# Designing a minibinder for a mycobacterial immunity protein

The target is an immunity protein 63 domain-containing protein from Mycobacteriaceae: MTSDFVADVESRIGPLLEKIGFAVDEIDDSPDKGGLERNIIYYRSRDCKLQIYYYRREGEINCMIAPLDASNEFGLDSKKWHFINHFSKKPDIPPKERLKLAIAEMQSYDNRLDWLRDRIAKHYEAAHTGILEKYGSPD

The starting design is an 80-residue minibinder: MFDLPNLEGLTEEELIDEVEEAFRRMRRRRRRRGRRSGRRDAAVLEDAIDLIAQAAELAPDILDYFIDRLVGITRFLFDL

Computed backbone of the complex, before any changes:
Amino acid sequence: MTSDFVADVESRIGPLLEKIGFAVDEIDDSPDKGGLERNIIYYRSRDCKLQIYYYRREGEINCMIAPLDASNEFGLDSKKWHFINHFSKKPDIPPKERLKLAIAEMQSYDNRLDWLRDRIAKHYEAAHTGILEKYGSPD
Amino acid sequence: MFDLPNLEGLTEEELIDEVEEAFRRMRRRRRRRGRRSGRRDAAVLEDAIDLIAQAAELAPDILDYFIDRLVGITRFLFDL
């Protein structure tokens, strides 16, 4: 089961991440505090980190970005890990319409990893710039 | 409508916690009733959207946080 998520991420998202300079750094299959499945794949590039996680308690699959000096830790418990779309320009539309648009976009995919791959592709450049501006470039 | 505590005076972190706890209560209530209707799932989603919009009026950064989280967890909301 844990290898199924990791294998699926490597198959569907791995090629994109390799193209933009990431390699797998660590895999953490430790369950959450309540014993439910949680899988985190940490990636490292020359100047920042990504994580892709499955969090069964919430039924969530998502991606976060951090500076190189951030600890490899579950991003929801961290101040240095940010969602991949955090630094992107926001649509200038009413809040409820933004929510509805985001949900409809995700629902248009048969596979949530394909949705997540496309989100990473769409948002990574802004997130990369934003992380480096916020925390500084590594020397 | 959700039975939310008064949101006034809460910090951003406290608002996030209250909204997430409200989602957990909605999941527990739906599971006890055994609901499976698609129309009921849509109504629960609309209530969740309204709740986030209310919290975002108090702390605008909350909207982006929940768009990130809500989109990633919409399967849970549809299974409520």
């Amino acid at each position: 089961m844990t290898s199924d998520f990791v294998a699926d991420v490597e198959s569907r998202i791995g090629p994109l991440l390799e193209k933009i300079g990431f390699a797998v750094d660590e895999i953490d299959d430790s369950p959450d505090k309540g014993g439910l499945e949680r899988n985190i794949i940490y990636y490292r590039s020359r100047d920042c980190k990504l994580q892709i996680y499955y969090y069964r308690r919430e039924g969530e699959i998502n991606c976060m970005i951090a500076p190189l000096d951030a600890s490899n830790e579950f991003g929801l418990d961290s101040k240095k890990w940010h969602f991949i779309n955090h630094f992107s320009k926001k649509p200038d539309i009413p809040p409820k319409e933004r929510l509805k648009l985001a949900i409809a976009e995700m629902q248009s995919y048969d596979n949530r990893l394909d949705w997540l791959r496309d989100r990473i592709a769409k948002h990574y450049e802004a997130a990369h710039t934003g992380i480096l501006e916020k925390y500084g470039s590594p020397d | 409508m959700f039975d939310l505590p008064n949101l006034e005076g809460l910090t951003e972190e406290e608002l996030i916690d209250e909204v997430e706890e409200a989602f957990r209560r909605m999941r527990r209530r739906r599971r006890r009733r055994g609901r499976r209707s698609g129309r009921r799932d849509a109504a629960v989603l609309e209530d969740a959207i309204d709740l986030i919009a209310q919290a975002a009026e108090l702390a605008p950064d909350i909207l982006d946080y929940f768009i990130d989280r809500l989109v990633g967890i919409t399967r849970f909301l549809f299974d409520l």

The target site combines a hydrophobic patch (Leu99, Ala102, Ile103, Met106), basic residues (Lys96, Arg98, Arg112), an acidic edge (Glu58, Glu60) and a loop bearing Phe83 and Asn85. The binder meets it mainly through helix 3, supported by helix 2.

All structures and binding effects here are predictions from modelled interfaces, not measurements. Each candidate adds mutations to the template, the best binder so far. Residues belong to the binder unless labelled as the target's.

## Candidate 1: I49W, D64Y, V71M, F78Y

Problem: Ile49 and Val71 touch the hydrophobic patch, Asp64 pairs with target Arg98, and Phe78 meets target Gln107. Does this candidate gain or lose affinity?

Solution: It loses much of its predicted affinity and cannot be placed reliably. Crowding or a lost salt bridge could be responsible, but no mutation is tested alone.

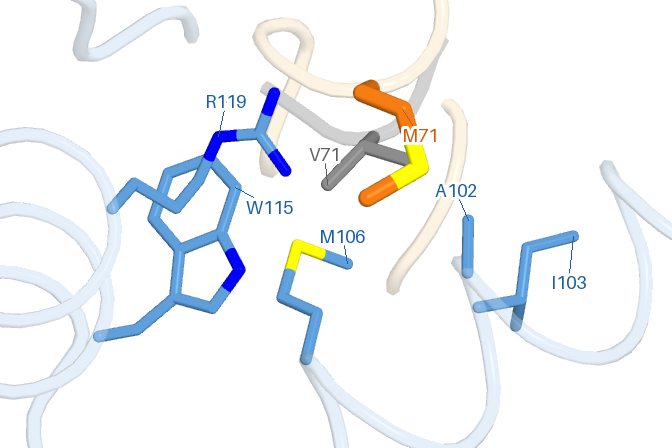
V71M near target Ala102, Ile103, Met106 and Trp115, with the old side chain gray, the new one orange and target residues blue. The close-ups each come from a single predicted structure, whose polar contacts are dashed; the text counts only contacts that most of the models share.

## Candidate 2: D50W, T74R

Problem: Asp50 forms a salt bridge with target Lys96, and Thr74 touches target Met106. Is a colleague right to expect poorer binding from these mutations?

Solution: Yes, predicted binding is weaker, and the pose is uncertain. Removing a charge pair or placing arginine beside a hydrophobic surface may hurt.

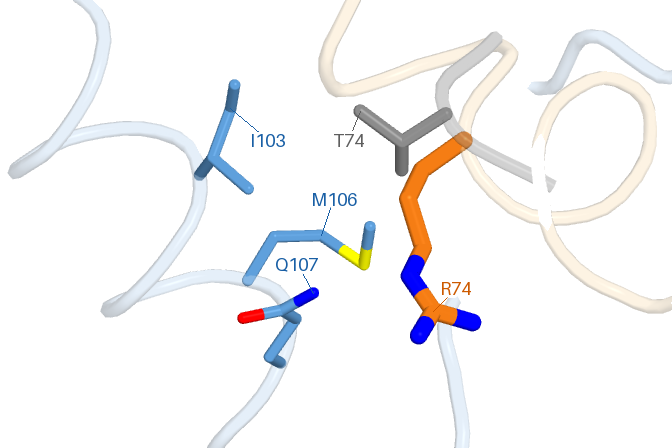
T74R beside target Ile103, Met106 and Gln107.

## Candidate 3: I67V

Problem: Ile67 in helix 3 rests against target Arg98 and Leu99. Could valine weaken the interaction?

Solution: Unlikely; predicted binding stays similar, and the template is kept. Val67 retains only the contact with target Leu99, suggesting that the missing methyl group contributes little.

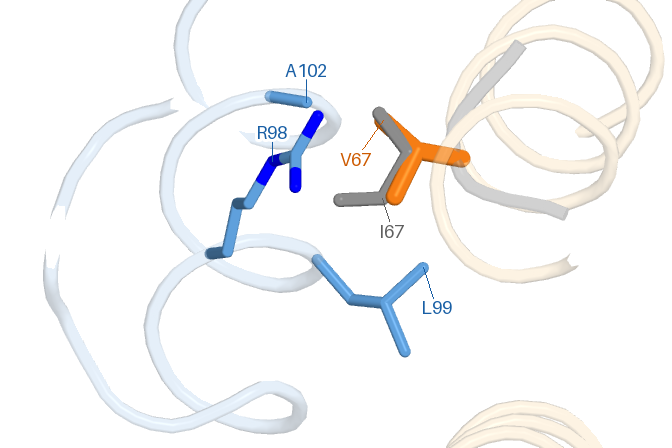
I67V beside target Arg98, Leu99 and Ala102.

## Candidate 4: F76E

Problem: Phe76 in helix 3 lies against target Glu58. Is affinity gained or lost with glutamate?

Solution: Neither; computed affinity is about the same, so the template stays. Glu76 touches target Gly59 and pairs with target Arg112, while Phe78 loses its contact. The new salt bridge may only offset what is given up.

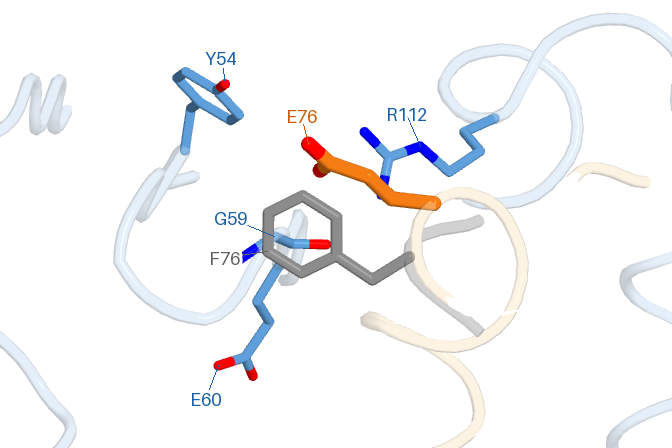
F76E near target Gly59, Glu60 and Arg112, with the old binder laid onto the new pose.

## Candidate 5: V71D

Problem: Val71 in helix 3 sits among target Ala102, Ile103, Met106 and Trp115. Is it true that the binder holds more poorly with aspartate here?

Solution: No, it is predicted to bind more strongly and becomes the template. Asp71 still touches target Trp115, forms a salt bridge with target Arg112 and hydrogen-bonds to the backbone of target Ile61. These polar partners probably repay the cost of burying a charge, despite losses elsewhere, including Arg27's salt bridge to target Glu58.

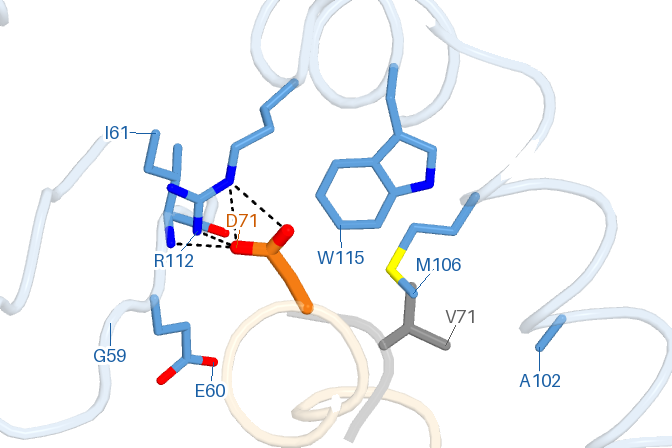
V71D among target Ile61, Met106, Arg112 and Trp115.

## Candidate 6: I49L, R69N

Problem: Ile49 touches target Lys96, Leu99 and Ile103. Arg69 pairs with target Glu60 and lies along target Leu76 and Phe83. Could these mutations weaken the interaction?

Solution: Yes, predicted binding falls sharply, with no dependable pose. Asparagine lacks arginine's reach and charge, a plausible cause, although leucine's different branching may also matter.

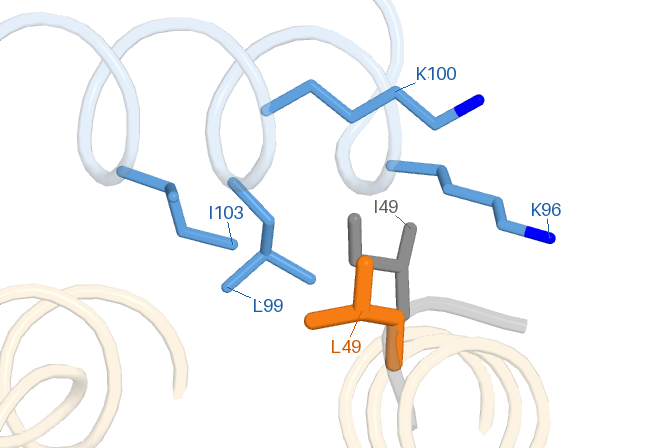
I49L beside target Lys96, Leu99 and Ile103.

## Candidate 7: I67M, D68L

Problem: Ile67 contacts target Arg98 and Leu99. Asp68 touches target Phe83 and hydrogen-bonds with target Asn85 and, through the backbone, Asn62. Does affinity rise or fall?

Solution: It falls steeply in the prediction, and the binder's placement is unresolved. Either side chain may fit poorly, but their effects cannot be separated.

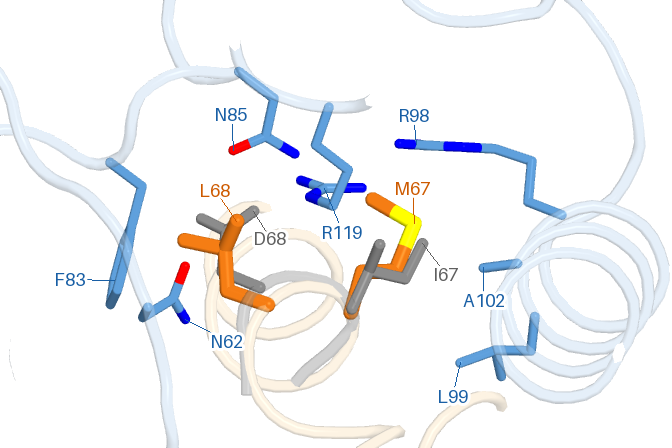
D68L and I67M near target Phe83, Asn85, Arg98 and Leu99, with the variant laid onto the earlier pose.

## Candidate 8: D50E, L63I

Problem: Asp50 pairs with target Lys96, while Leu63 nestles against target Pro95, Arg98 and Leu99. A colleague expects these mutations to impair binding. Do you agree?

Solution: Yes, modelled binding is weaker. Glu50 keeps the salt bridge, but Ile63 reaches only target Pro95, making lost packing the likelier cause.

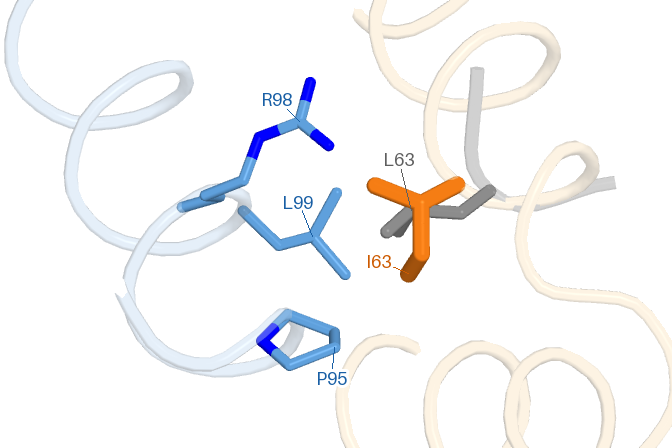
L63I beside target Pro95, Arg98 and Leu99.

## Candidate 9: D3R, L15I, T74I, F76R

Problem: Thr74 touches target Met106. Asp3 in a loop, Leu15 in helix 1 and Phe76 have no lasting target contacts in this template. Could these mutations weaken the interaction?

Solution: Unlikely; they are predicted to strengthen it, and all enter the template. Of the new residues, only Arg76 engages steadily, forming a salt bridge with target Glu58 and a hydrogen bond to its backbone. Complementing the acidic edge may help, though that effect is not isolated.

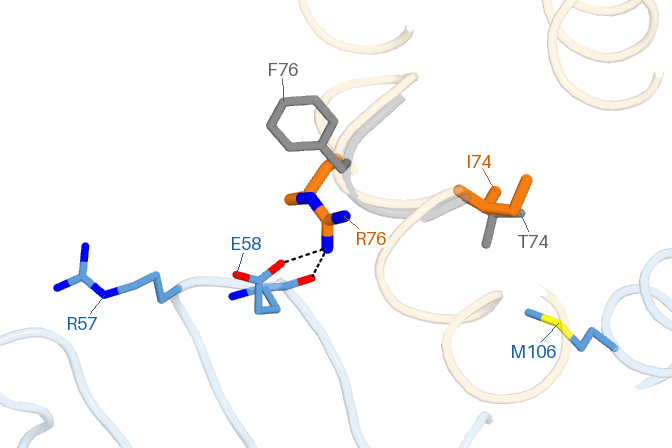
F76R and T74I with target Arg57, Glu58 and Met106.

## Candidate 10: V44M, D68S

Problem: Val44 in helix 2 has no stable target partner, while Asp68 meets target Asn62, Phe83 and Asn85. Does this candidate gain or lose affinity?

Solution: It gains predicted affinity and becomes the template. Ser68 preserves the same interactions and Met44 adds none, so the contacts do not explain the gain.

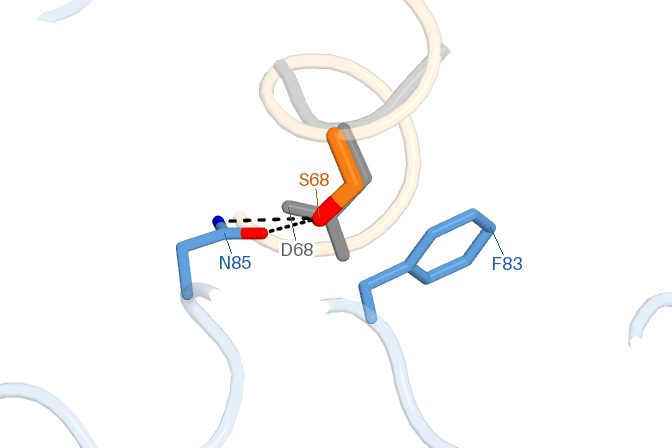
D68S beside target Phe83 and Asn85.

## Candidate 11: L10Y, D41R, A59N, R75F

Problem: Arg75 lies against target Arg112 despite their like charges. Leu10, Asp41 and Ala59 make no persistent target contact. Is it true that this candidate binds more poorly?

Solution: Yes, computed binding is weaker. Phe75 touches target Gly59 and Arg112 without the charge repulsion, so the contacts leave the loss unexplained. The other mutations may contribute.

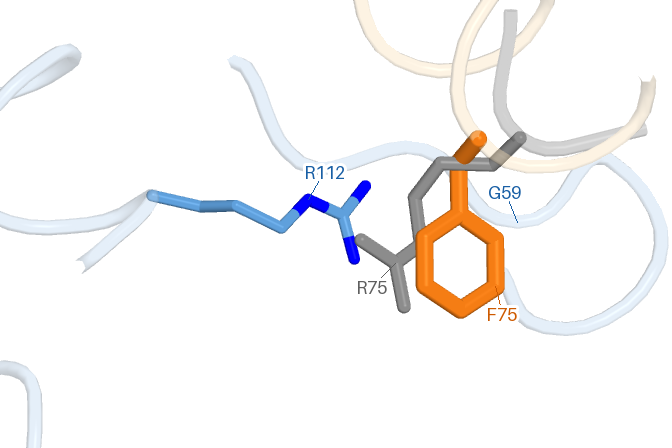
R75F beside target Gly59 and Arg112.

## Candidate 12: L70T, G72L

Problem: Leu70 covers target Ala102, Ile103 and Met106, while Gly72 just grazes the acidic edge. Could these mutations weaken the interaction?

Solution: Yes, the predicted loss is large. Thr70 no longer reaches target Ala102, Leu72 meets target Glu58, and Arg69 and Arg76 lose packing against the acidic edge. Reduced hydrophobic cover and added bulk may both disturb helix 3.

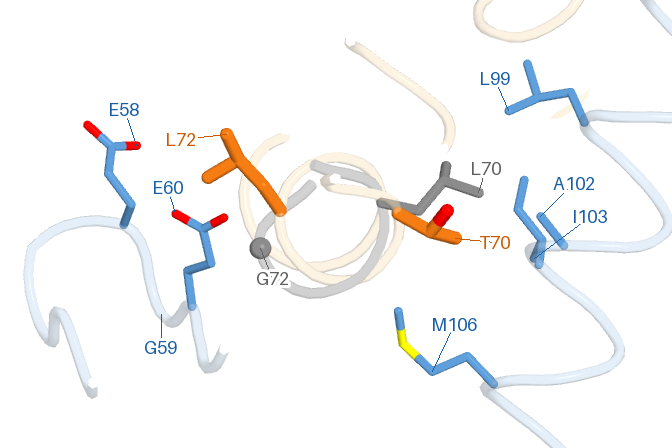
L70T and G72L with target Glu58, Glu60, Ala102, Ile103 and Met106.

## Candidate 13: A53I, R69Y

Problem: Ala53 touches target Lys96, and Arg69 spans target Glu60, Leu76 and Phe83. Is affinity gained or lost?

Solution: Much predicted affinity is lost, and no trustworthy pose emerges. Tyrosine cannot replace the salt bridge to target Glu60, and isoleucine may crowd helix 2 against the target; either could be the cause.

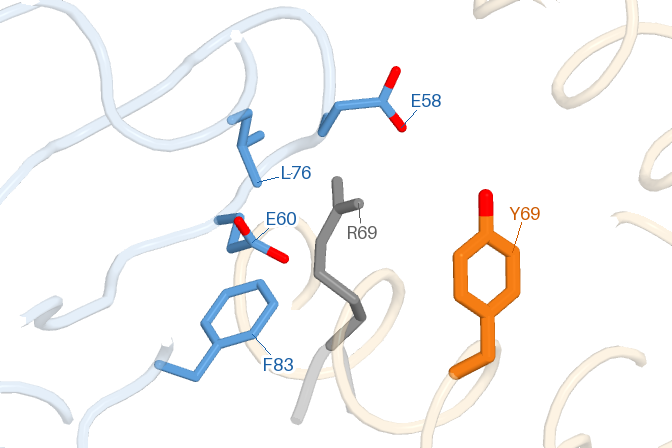
R69Y near target Glu58, Glu60, Leu76 and Phe83, with the variant laid onto the earlier pose.

## Candidate 14: I62V

Problem: Ile62 in helix 3 does not consistently touch the target. Is a colleague right that valine impairs binding?

Solution: No, predicted binding is comparable, and the template stays. Val62 also lacks a target partner, which probably explains the tolerance.

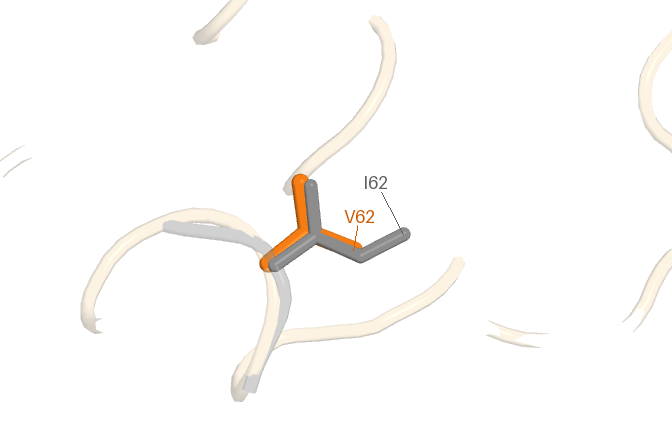
I62V, with no target residue close enough to draw.

## Candidate 15: D71A

Problem: Asp71 engages target Arg112, Trp115 and the backbone of Ile61. Could alanine weaken the interaction?

Solution: Yes, it is predicted to. Ala71 still touches target Trp115 but loses the salt bridge and hydrogen bond. Aspartate outperforms both valine and alanine, suggesting that its polar interactions matter.

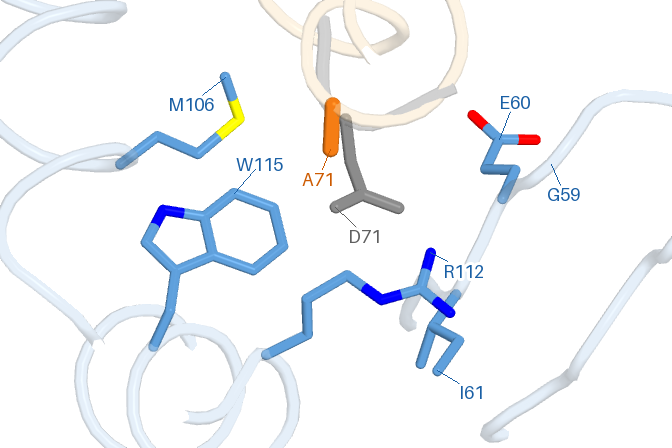
D71A among target Ile61, Arg112 and Trp115.

## Candidate 16: L51I, S68M

Problem: Leu51 in helix 2 has no regular target contact, while Ser68 meets target Asn62, Phe83 and Asn85. Does affinity rise or fall?

Solution: Computed affinity rises, and both mutations enter the template. Met68 gives up the hydrogen bond to target Asn85 but fits against target Asn62, Phe83, Ile84 and Asn85. Asp61 gains a salt bridge to target Lys90, while Asp71 loses its bond to target Ile61. Broader packing along the loop plausibly helps, though L51I may contribute.

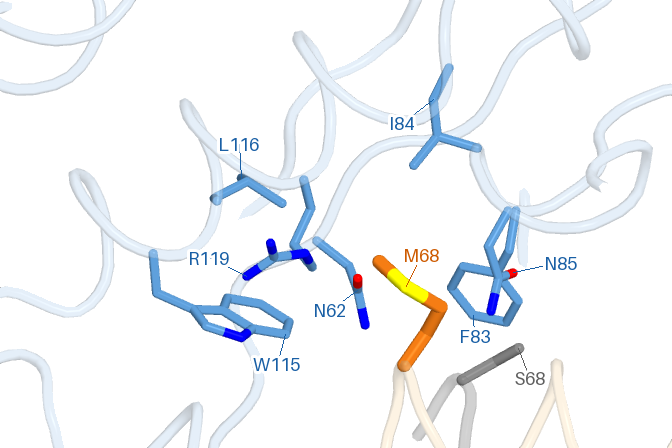
S68M among target Asn62, Phe83, Ile84 and Asn85.

## Candidate 17: R69W, R76M

Problem: Arg69 now pairs with target Glu58 and Glu60, and Arg76 with target Glu58. Is it true that these replacements make binding poorer?

Solution: Yes, far poorer in the model. Trp69 touches both glutamates and hydrogen-bonds to the backbone of target Glu58, but leaves target Leu76 and Phe83. Met76 disengages. The lost salt bridges are a likely reason.

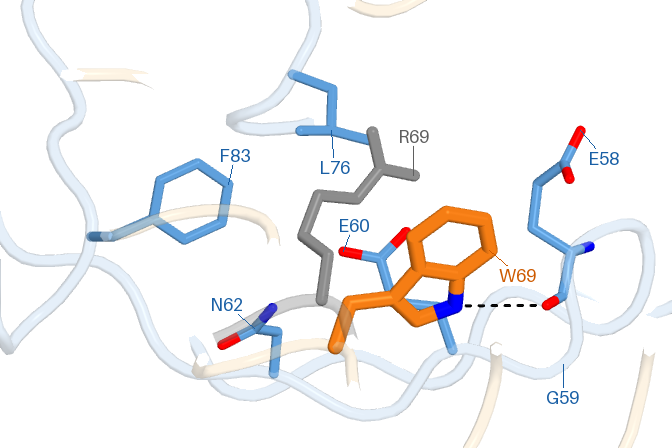
R69W among target Glu58, Glu60, Leu76 and Phe83.

## Candidate 18: I49V, L70E

Problem: Ile49 touches target Lys96, Leu99 and Ile103, and Leu70 covers target Leu99, Ile103 and Met106. Could these mutations weaken the interaction?

Solution: Yes, predicted binding drops greatly, and the pose is unreliable. Glutamate probably suits the hydrophobic patch poorly, though shortening Ile49 may add to the loss.

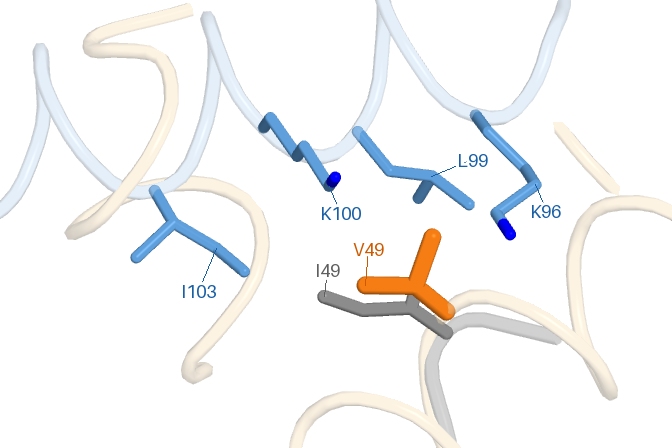
I49V near target Lys96, Leu99 and Ile103, with the variant laid onto the earlier pose.

## The final design

Candidate 16 is the best overall, with a confidently modelled interface and far better predicted binding than the start. Relative to the start, it carries D3R, L15I, V44M, L51I, D68M, V71D, T74I and F76R.

Final sequence: MFRLPNLEGLTEEEIIDEVEEAFRRMRRRRRRRGRRSGRRDAAMLEDAIDIIAQAAELAPDILDYFIMRLDGIIRRLFDL

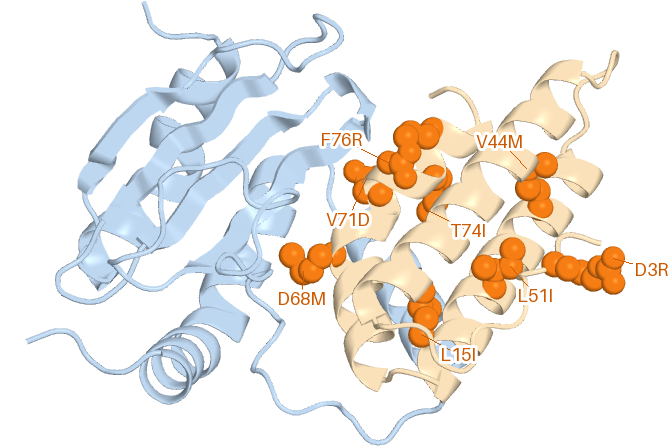
The final complex, with the target pale blue, the binder pale orange and side chains that differ from the start as orange spheres.

## What this target wants

The predictions favor a helix 3 that matches each part of the site. Arg69 and Arg76 supply long, positive side chains for the acidic edge. Asp71 pairs with target Arg112 and is the only gain traced to a single mutation. Asp61 and Asp64 complement target Lys90, with Asp64 also reaching target Arg98, while Asp50 in helix 2 pairs with target Lys96.

Nonpolar residues at 49, 63, 67 and 70 cover the hydrophobic patch, with valine tolerated at 67. Position 68 needs no negative charge: serine and methionine both appear in improved candidates, and methionine lies most broadly against the target's Phe83 loop.

The predictions argue against replacing Arg69, making position 70 polar, changing Leu63's branching or adding bulk at 53 and 72. Every candidate that alters Ile49 also fares much worse. These warnings all come from combined mutations, so they are less certain than the preference for aspartate at 71.